# Side-chain swaps in a nanobody against an insect FKBP domain

The target was the FKBP-type prolyl isomerase domain of the 46 kDa FK506-binding nuclear protein from Spodoptera frugiperda.

Target sequence: GKVVMVYYEGRLKQNNKMFDNCVKGPGFKFRLGSKEVISGWDVGIAGMKVGGKRKIVCPPAMAYGAKGSPPVIPPNSTLVFEVDLKNVK

Starting nanobody sequence: EVQLVESGGGLVQAGGSLRLFCAASGFTVSFSAMAWLRQAPGKRREWVALIDLNGYTYYAKSVKDRFTISRDNAKNTVSLQMNSLKPEDTAIYFCAKLPFILPSPYQSWGQGTQVTVSS

Backbone model:
Amino acid sequence: GKVVMVYYEGRLKQNNKMFDNCVKGPGFKFRLGSKEVISGWDVGIAGMKVGGKRKIVCPPAMAYGAKGSPPVIPPNSTLVFEVDLKNVK
Amino acid sequence: EVQLVESGGGLVQAGGSLRLFCAASGFTVSFSAMAWLRQAPGKRREWVALIDLNGYTYYAKSVKDRFTISRDNAKNTVSLQMNSLKPEDTAIYFCAKLPFILPSPYQSWGQGTQVTVSS
Repeated sequence: GKVVMVYYEGRLKQNNKMFDNCVKGPGFKFRLGSKEVISGWDVGIAGMKVGGKRKIVCPPAMAYGAKGSPPVIPPNSTLVFEVDLKNVK
Repeated sequence: EVQLVESGGGLVQAGGSLRLFCAASGFTVSFSAMAWLRQAPGKRREWVALIDLNGYTYYAKSVKDRFTISRDNAKNTVSLQMNSLKPEDTAIYFCAKLPFILPSPYQSWGQGTQVTVSS
């Protein structure tokens, strides 16, 4: 239920191609555990400490599933995130 | 907060051109995937054009070779150049920010700008 602020980098597991990042400025803020993000993030970020870094592997069921999000995220994609927890409130 | 404001719509005759603009605040467009969507009367909102964070562009088949998405990092804007317009291009056009960490990446968009193409 706490609000977290992260920097992150996201890549497709199959080809290591980056599809998203946030590594500058105020970062990305969201309420953890509240389904504001894909479920792989709510599960994978839980328990991180400020200053912590974590590699989070999100299988399709915890990301965009069989549909993907074309054209950027193909069907059945596993997503790999490097997440840096910058702040918790 | 993220805000997106679309402009540049209007009435144009078939075969004509329009350029739409999206002014962004609360984030930097150069670090985001950005898209244009449209919604015609009685139809679902559909994806039209996308520019990813690496600068690669993607287009729906119906607009390929007629529309061009671009980004102006100095002005923090995204634009859509629409050429050879057809009546079926009539729709409200929306600009969207696409962080690929949301359950639906097409969740942040502006109020839209109306494009009407007459015969």

The target site combined aromatic residues (Tyr8, Phe19, Phe28, Trp41, Tyr64 and Phe81) with aliphatic Val37 and Ile38. It also included charged residues such as Lys17, Asp20 and Glu36, and a largely nonpolar loop from Ser69 to Ile73.

All structures and effects on binding below were computed, and none was measured. Each design applied swaps to the running best, initially the starting nanobody, which could not be placed reliably on the target. Numbering is sequential along each chain and follows no antibody scheme.

1. Swapping isoleucine 101 to valine and proline 103 to glutamate, in the binding loop CDR3, had an unfavorable predicted effect on binding. One swap trimmed a hydrophobic side chain and the other replaced a rigid ring with a charge, but no dependable pose showed which mattered.

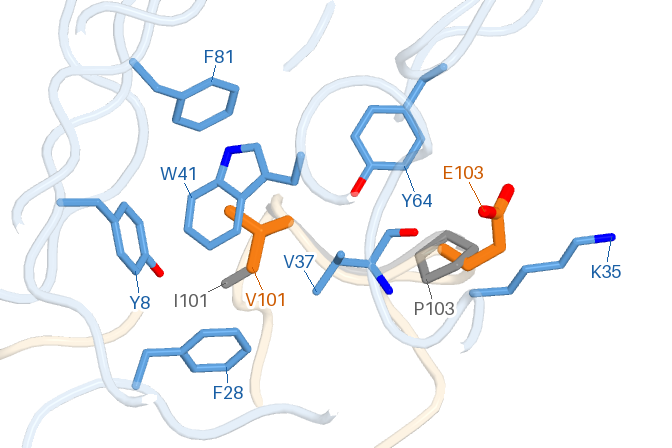
Isoleucine 101 to valine and proline 103 to glutamate near target Val37 and Trp41, with old side chains gray, new ones orange and target residues blue. These views use one predicted model apiece and draw its polar contacts as dashes; the discussion ignores those that don't recur across predictions.

2. With phenylalanine 100 to aspartate in CDR3, the complex was predicted to be less stable. The pose remained uncertain, although losing aromatic surface for a charge that is costly to bury was a plausible cause.

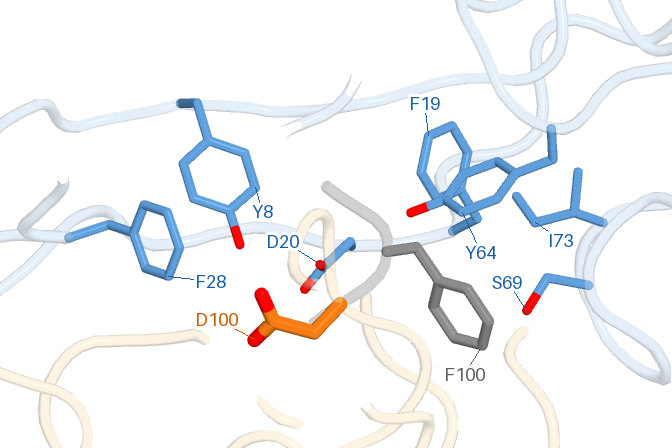
Phenylalanine 100 to aspartate, with target Phe19, Asp20 and Tyr64.

3. After leucine 53 to tyrosine in CDR2 and tyrosine 106 to leucine in CDR3, the binder lost predicted affinity. The swaps exchanged aliphatic and aromatic character between the loops, and their effects could not be separated.

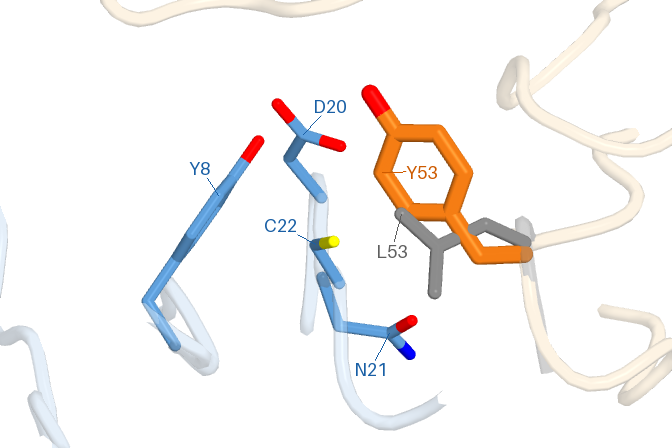
Leucine 53 to tyrosine near target Asp20 and Asn21, with the old binder laid onto the new pose.

4. The design with isoleucine 101 to arginine and tyrosine 106 to threonine showed reduced binding in the model. CDR3 gained a charge and lost a ring, but no trustworthy contacts explained the result.

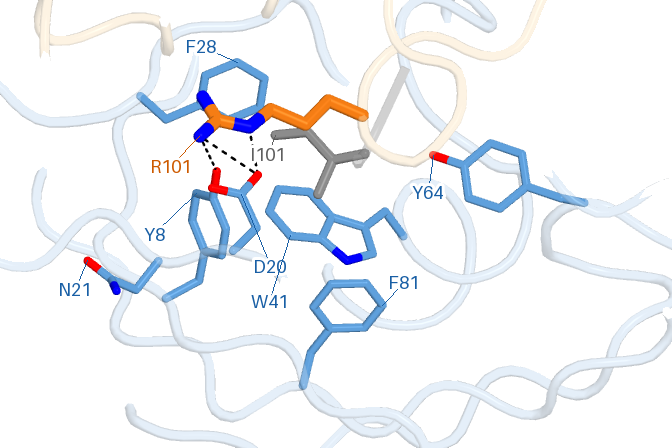
Isoleucine 101 to arginine, with target Tyr8, Asp20 and Trp41.

5. Carrying leucine 53 to tyrosine and phenylalanine 100 to tryptophan, the modelled complex appeared less stable than the running best. Both side chains grew, and the binder still found no definite placement.

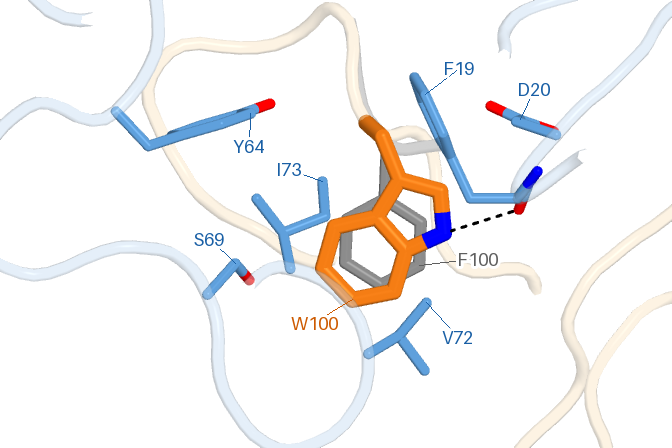
Phenylalanine 100 to tryptophan, with target Phe19, Val72 and Ile73.

6. Introducing proline 105 to asparagine in CDR3 brought a decline in predicted binding. Proline restricts the backbone, so the loop may have loosened, though the pose was too uncertain to tell.

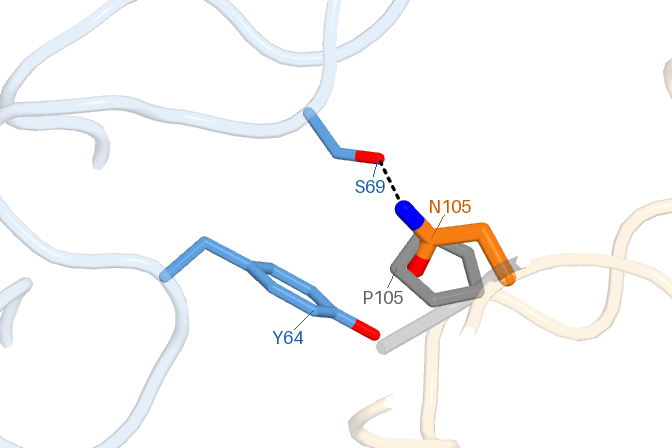
Proline 105 to asparagine, with target Tyr64 and Ser69.

7. The computed effect of proline 105 to tyrosine was unfavorable, again without a reliable pose. A small polar residue and a large aromatic one had both fared worse, suggesting that proline itself was useful here.

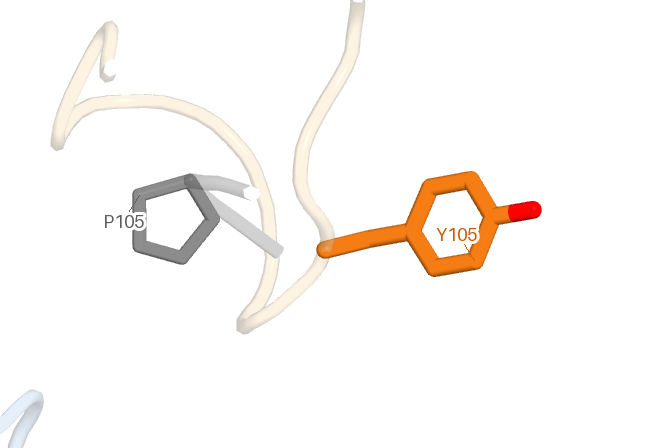
Proline 105 to tyrosine, with the old binder laid onto the new pose and no target residue close enough to draw.

8. With leucine 53 to tyrosine, isoleucine 101 to glycine and leucine 102 to serine, the complex was expected to be less stable. CDR3 lost much of its hydrophobic bulk, but the pose was unresolved and no single swap could be blamed. The start remained the running best.

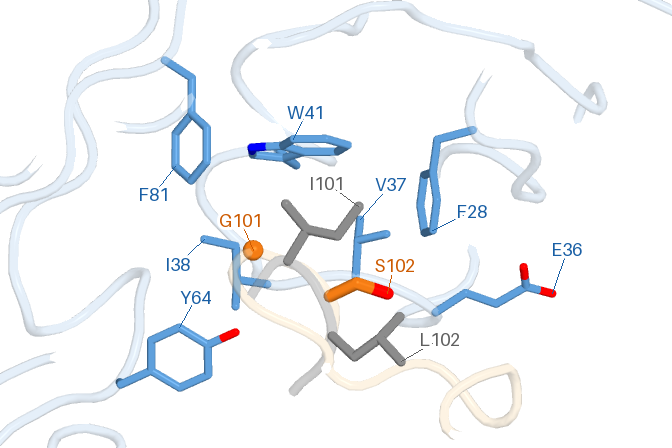
Isoleucine 101 to glycine and leucine 102 to serine, with target Phe28, Ile38 and Trp41.

9. After tyrosine 56 to aspartate in CDR2, the binder gained predicted affinity and became the running best. A well-defined pose emerged, in which Asp56 formed a salt bridge with target Lys17. Binder Asp52 paired with the same lysine, so complementary charge probably helped to position the loop.

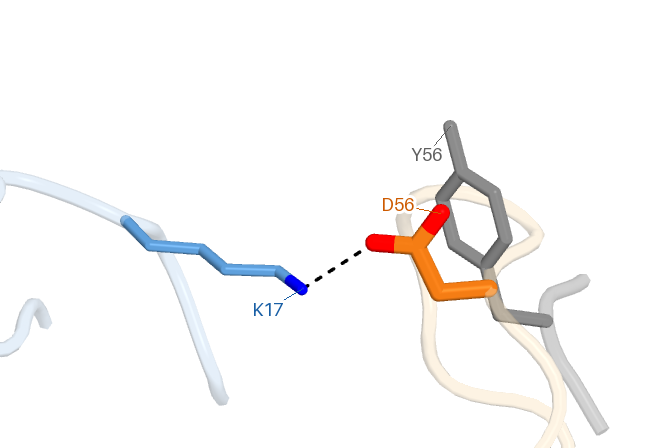
Tyrosine 56 to aspartate, with target Lys17.

10. The design with alanine 33 to histidine in CDR1, leucine 53 to histidine and phenylalanine 100 to serine showed greatly reduced predicted binding and lost its defined pose. Ala33 had made no steady contact, whereas Leu53 had rested against target Met18, Phe19 and Asp20. Phe100 had packed against target Phe19, Ser69, Val72 and Ile73, its backbone hydrogen bonding to Asp20 and Tyr64. Losing this packing was a likely cause, though the swaps were not separated.

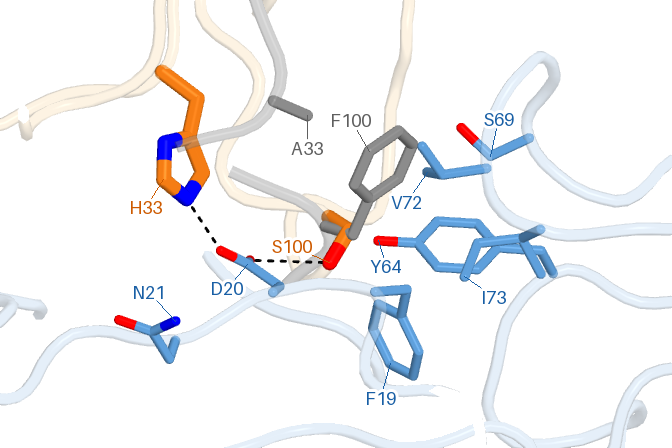
Phenylalanine 100 to serine and alanine 33 to histidine, with target Phe19, Asp20 and Val72.

11. Carrying aspartate 52 to glutamine, proline 99 to isoleucine and leucine 102 to isoleucine, the modelled complex appeared far more stable, and this design became the running best. Gln52 traded the salt bridge with target Lys17 for a hydrogen bond to the Phe19 backbone and packing against Val72. In CDR3, Pro99 had grazed target Tyr8, Asp20 and Tyr64, and Ile99 extended that light contact to Phe28. Ile102 kept a backbone hydrogen bond to target Tyr64 but lost leucine's packing against Phe28, while binder Pro103 came away from target Glu36. These mixed changes did not reveal the source of the gain.

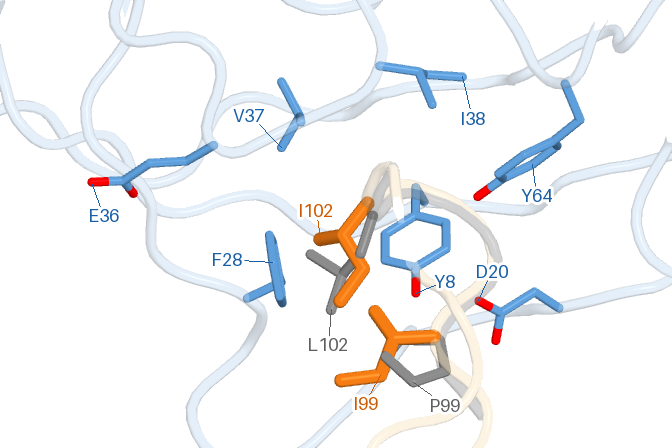
Leucine 102 to isoleucine and proline 99 to isoleucine, with target Tyr8, Phe28 and Tyr64.

12. Introducing isoleucine 101 to leucine brought a steep decline in predicted binding. Both isomers nestled among target Tyr8, Phe28, Trp41 and Phe81, with backbone hydrogen bonds to Ile38 and Tyr64, so the contacts did not explain the loss. Isoleucine branches closer to the backbone, which may have suited this aromatic pocket better.

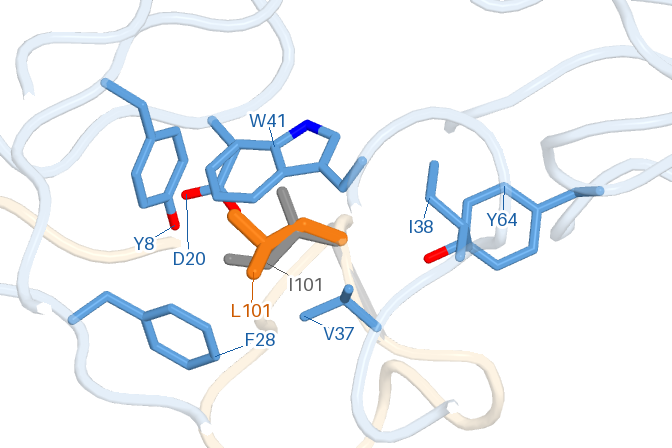
Isoleucine 101 to leucine, with target Tyr8, Phe28 and Trp41.

13. The computed effect of isoleucine 102 to methionine with proline 105 to threonine was unfavorable. Both positions kept their contacts with target Tyr64, and Thr105 added packing and a hydrogen bond with target Ser69. Binder Phe100 gained a backbone hydrogen bond to target Tyr64 and Pro103 met target Glu36, while Leu53 lost target Met18. The added contacts did not yield a better design, perhaps because proline's rigidity was missed.

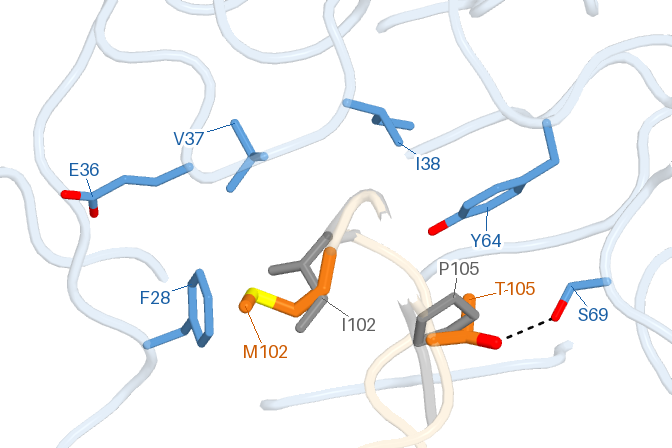
Isoleucine 102 to methionine and proline 105 to threonine, with target Phe28, Tyr64 and Ser69.

14. With proline 103 to glutamine, the complex was predicted to be much less stable. Proline had sat against target Val37, whereas glutamine only brushed target residues 35 to 38 and Tyr64. A flexible polar side chain probably replaced neither the ring's packing nor its hold on the loop.

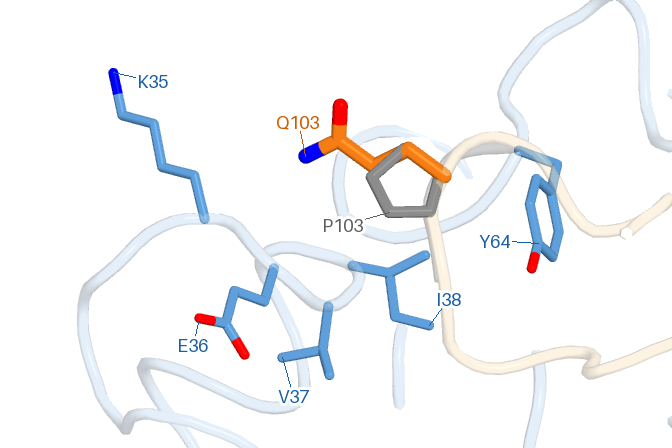
Proline 103 to glutamine, with target Lys35, Glu36 and Val37.

15. After glutamine 52 to leucine and isoleucine 101 to leucine, the binder showed a large loss in predicted affinity. Leu52 still touched target Val72 but could not hydrogen bond to the Phe19 backbone. Leu101 kept its backbone bonds but lost target Phe81, and Leu53 lost target Met18. Design 12 suggested that the swap at 101 could have sufficed for the drop.

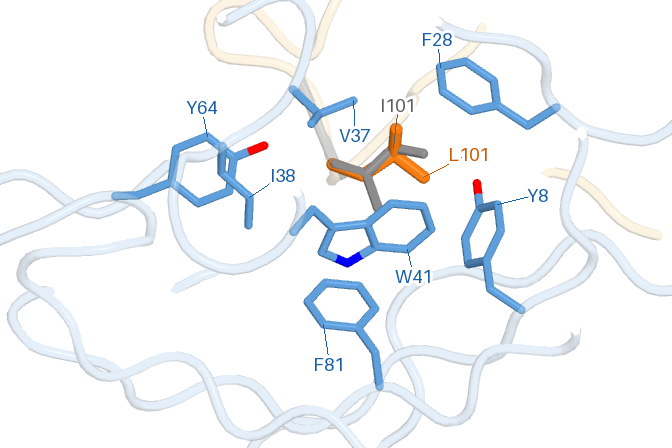
Isoleucine 101 to leucine, with target Ile38, Trp41 and Phe81.

16. The design with aspartate 56 to glycine and leucine 98 to tyrosine showed sharply reduced binding in the model and no settled pose. In the running best, Asp56 had only skimmed target Lys17, and Leu98 in CDR3 had only skimmed target Asp20. Lost charge attraction, added bulk or both may have been responsible.

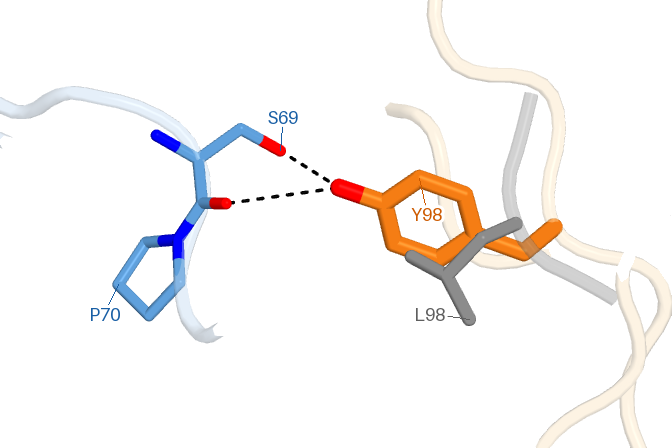
Leucine 98 to tyrosine, with target Ser69 and Pro70.

17. Carrying leucine 98 to phenylalanine alone, the modelled complex appeared far less stable, and its pose became uncertain. Since leucine had made so little contact with the target, an aromatic ring here may have distorted CDR3, which would also fit design 16.

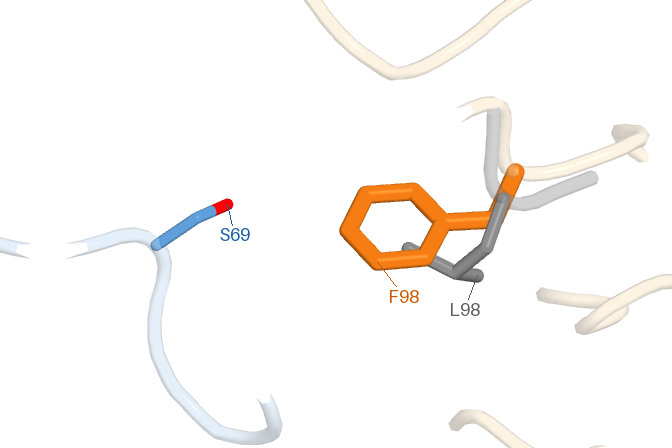
Leucine 98 to phenylalanine, with target Ser69.

18. Introducing leucine 53 to tryptophan and tyrosine 106 to asparagine brought a large decline in predicted binding and left no reliable pose. Leu53 had lain against target Met18 and Asp20, and Tyr106 had hydrogen bonded to the backbone of target Pro70. Tryptophan may have been too bulky, or asparagine too short.

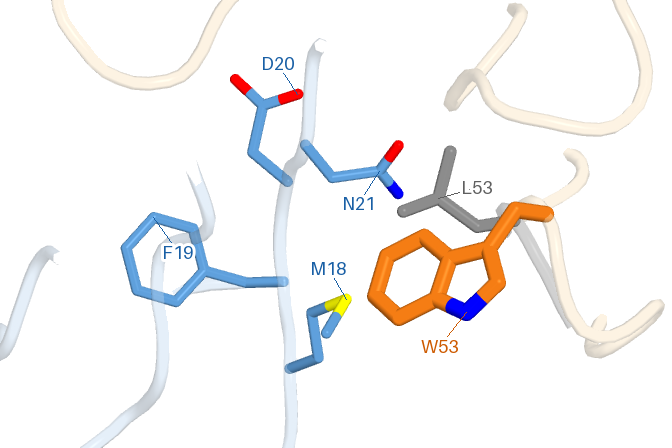
Leucine 53 to tryptophan, with target Met18, Phe19 and Asp20.

19. The predicted effect of glutamine 52 to aspartate with isoleucine 102 to leucine was favorable, making this the running best. Asp52 gave up glutamine's contacts with target Phe19 and Val72 and regained the Lys17 salt bridge, while Leu102 kept the backbone bond to target Tyr64. Binder Leu53 gained target Phe19 and Pro103 gained target Glu36, although Ile101 lost its backbone bond to target Tyr64. The charge pair plausibly helped, but neither swap was tested alone.

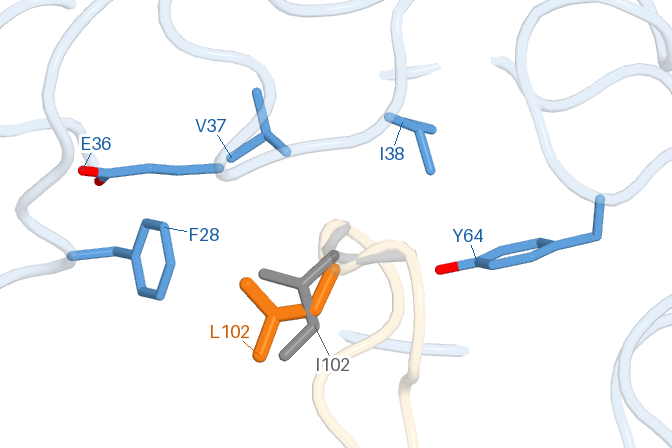
Isoleucine 102 to leucine, with target Phe28, Glu36 and Tyr64.

Design 19 was the best overall, with a confidently modelled interface and far better predicted binding than the start. It retained only tyrosine 56 to aspartate and proline 99 to isoleucine. Because it outranked design 9 and differed from it only at position 99, that gain could be assigned to Ile99, which now packed against target Phe28.

Final nanobody sequence: EVQLVESGGGLVQAGGSLRLFCAASGFTVSFSAMAWLRQAPGKRREWVALIDLNGDTYYAKSVKDRFTISRDNAKNTVSLQMNSLKPEDTAIYFCAKLIFILPSPYQSWGQGTQVTVSS

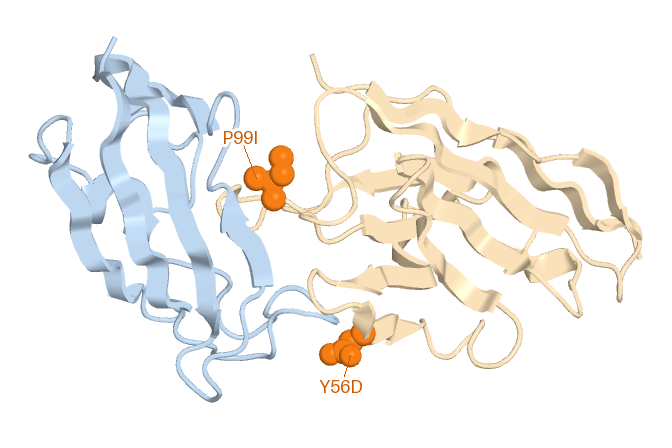
The whole final complex, with the target pale blue, the binder pale orange and side chains that differ from the start as orange spheres.

Against this target, the predictions favored a hydrophobic CDR3 of precise shape. Ile99 met target Phe28, Phe100 lay against target Phe19, Asp20, Val72 and Ile73, and Ile101 occupied the target pocket of Tyr8, Phe28, Trp41 and Phe81. The backbone of binder residues 100 to 102 supplied hydrogen bonds to target Asp20, Ile38 and Tyr64. Proline was preferred at 103, against target Glu36 and Val37, and at 105, against target Tyr64.

Around that core, the predictions favored aspartates at binder positions 52 and 56 facing target Lys17, which also hydrogen bonded to binder Tyr58. Binder Trp47, Leu50 and Tyr58 covered target Pro71 but were never varied. Leu53 and Tyr106 appeared worth keeping, although they were only ever replaced alongside other swaps. The changes to avoid were an aromatic ring at 98, aspartate at 100, the loss of proline at 103 or 105, and even the seemingly conservative leucine at 101.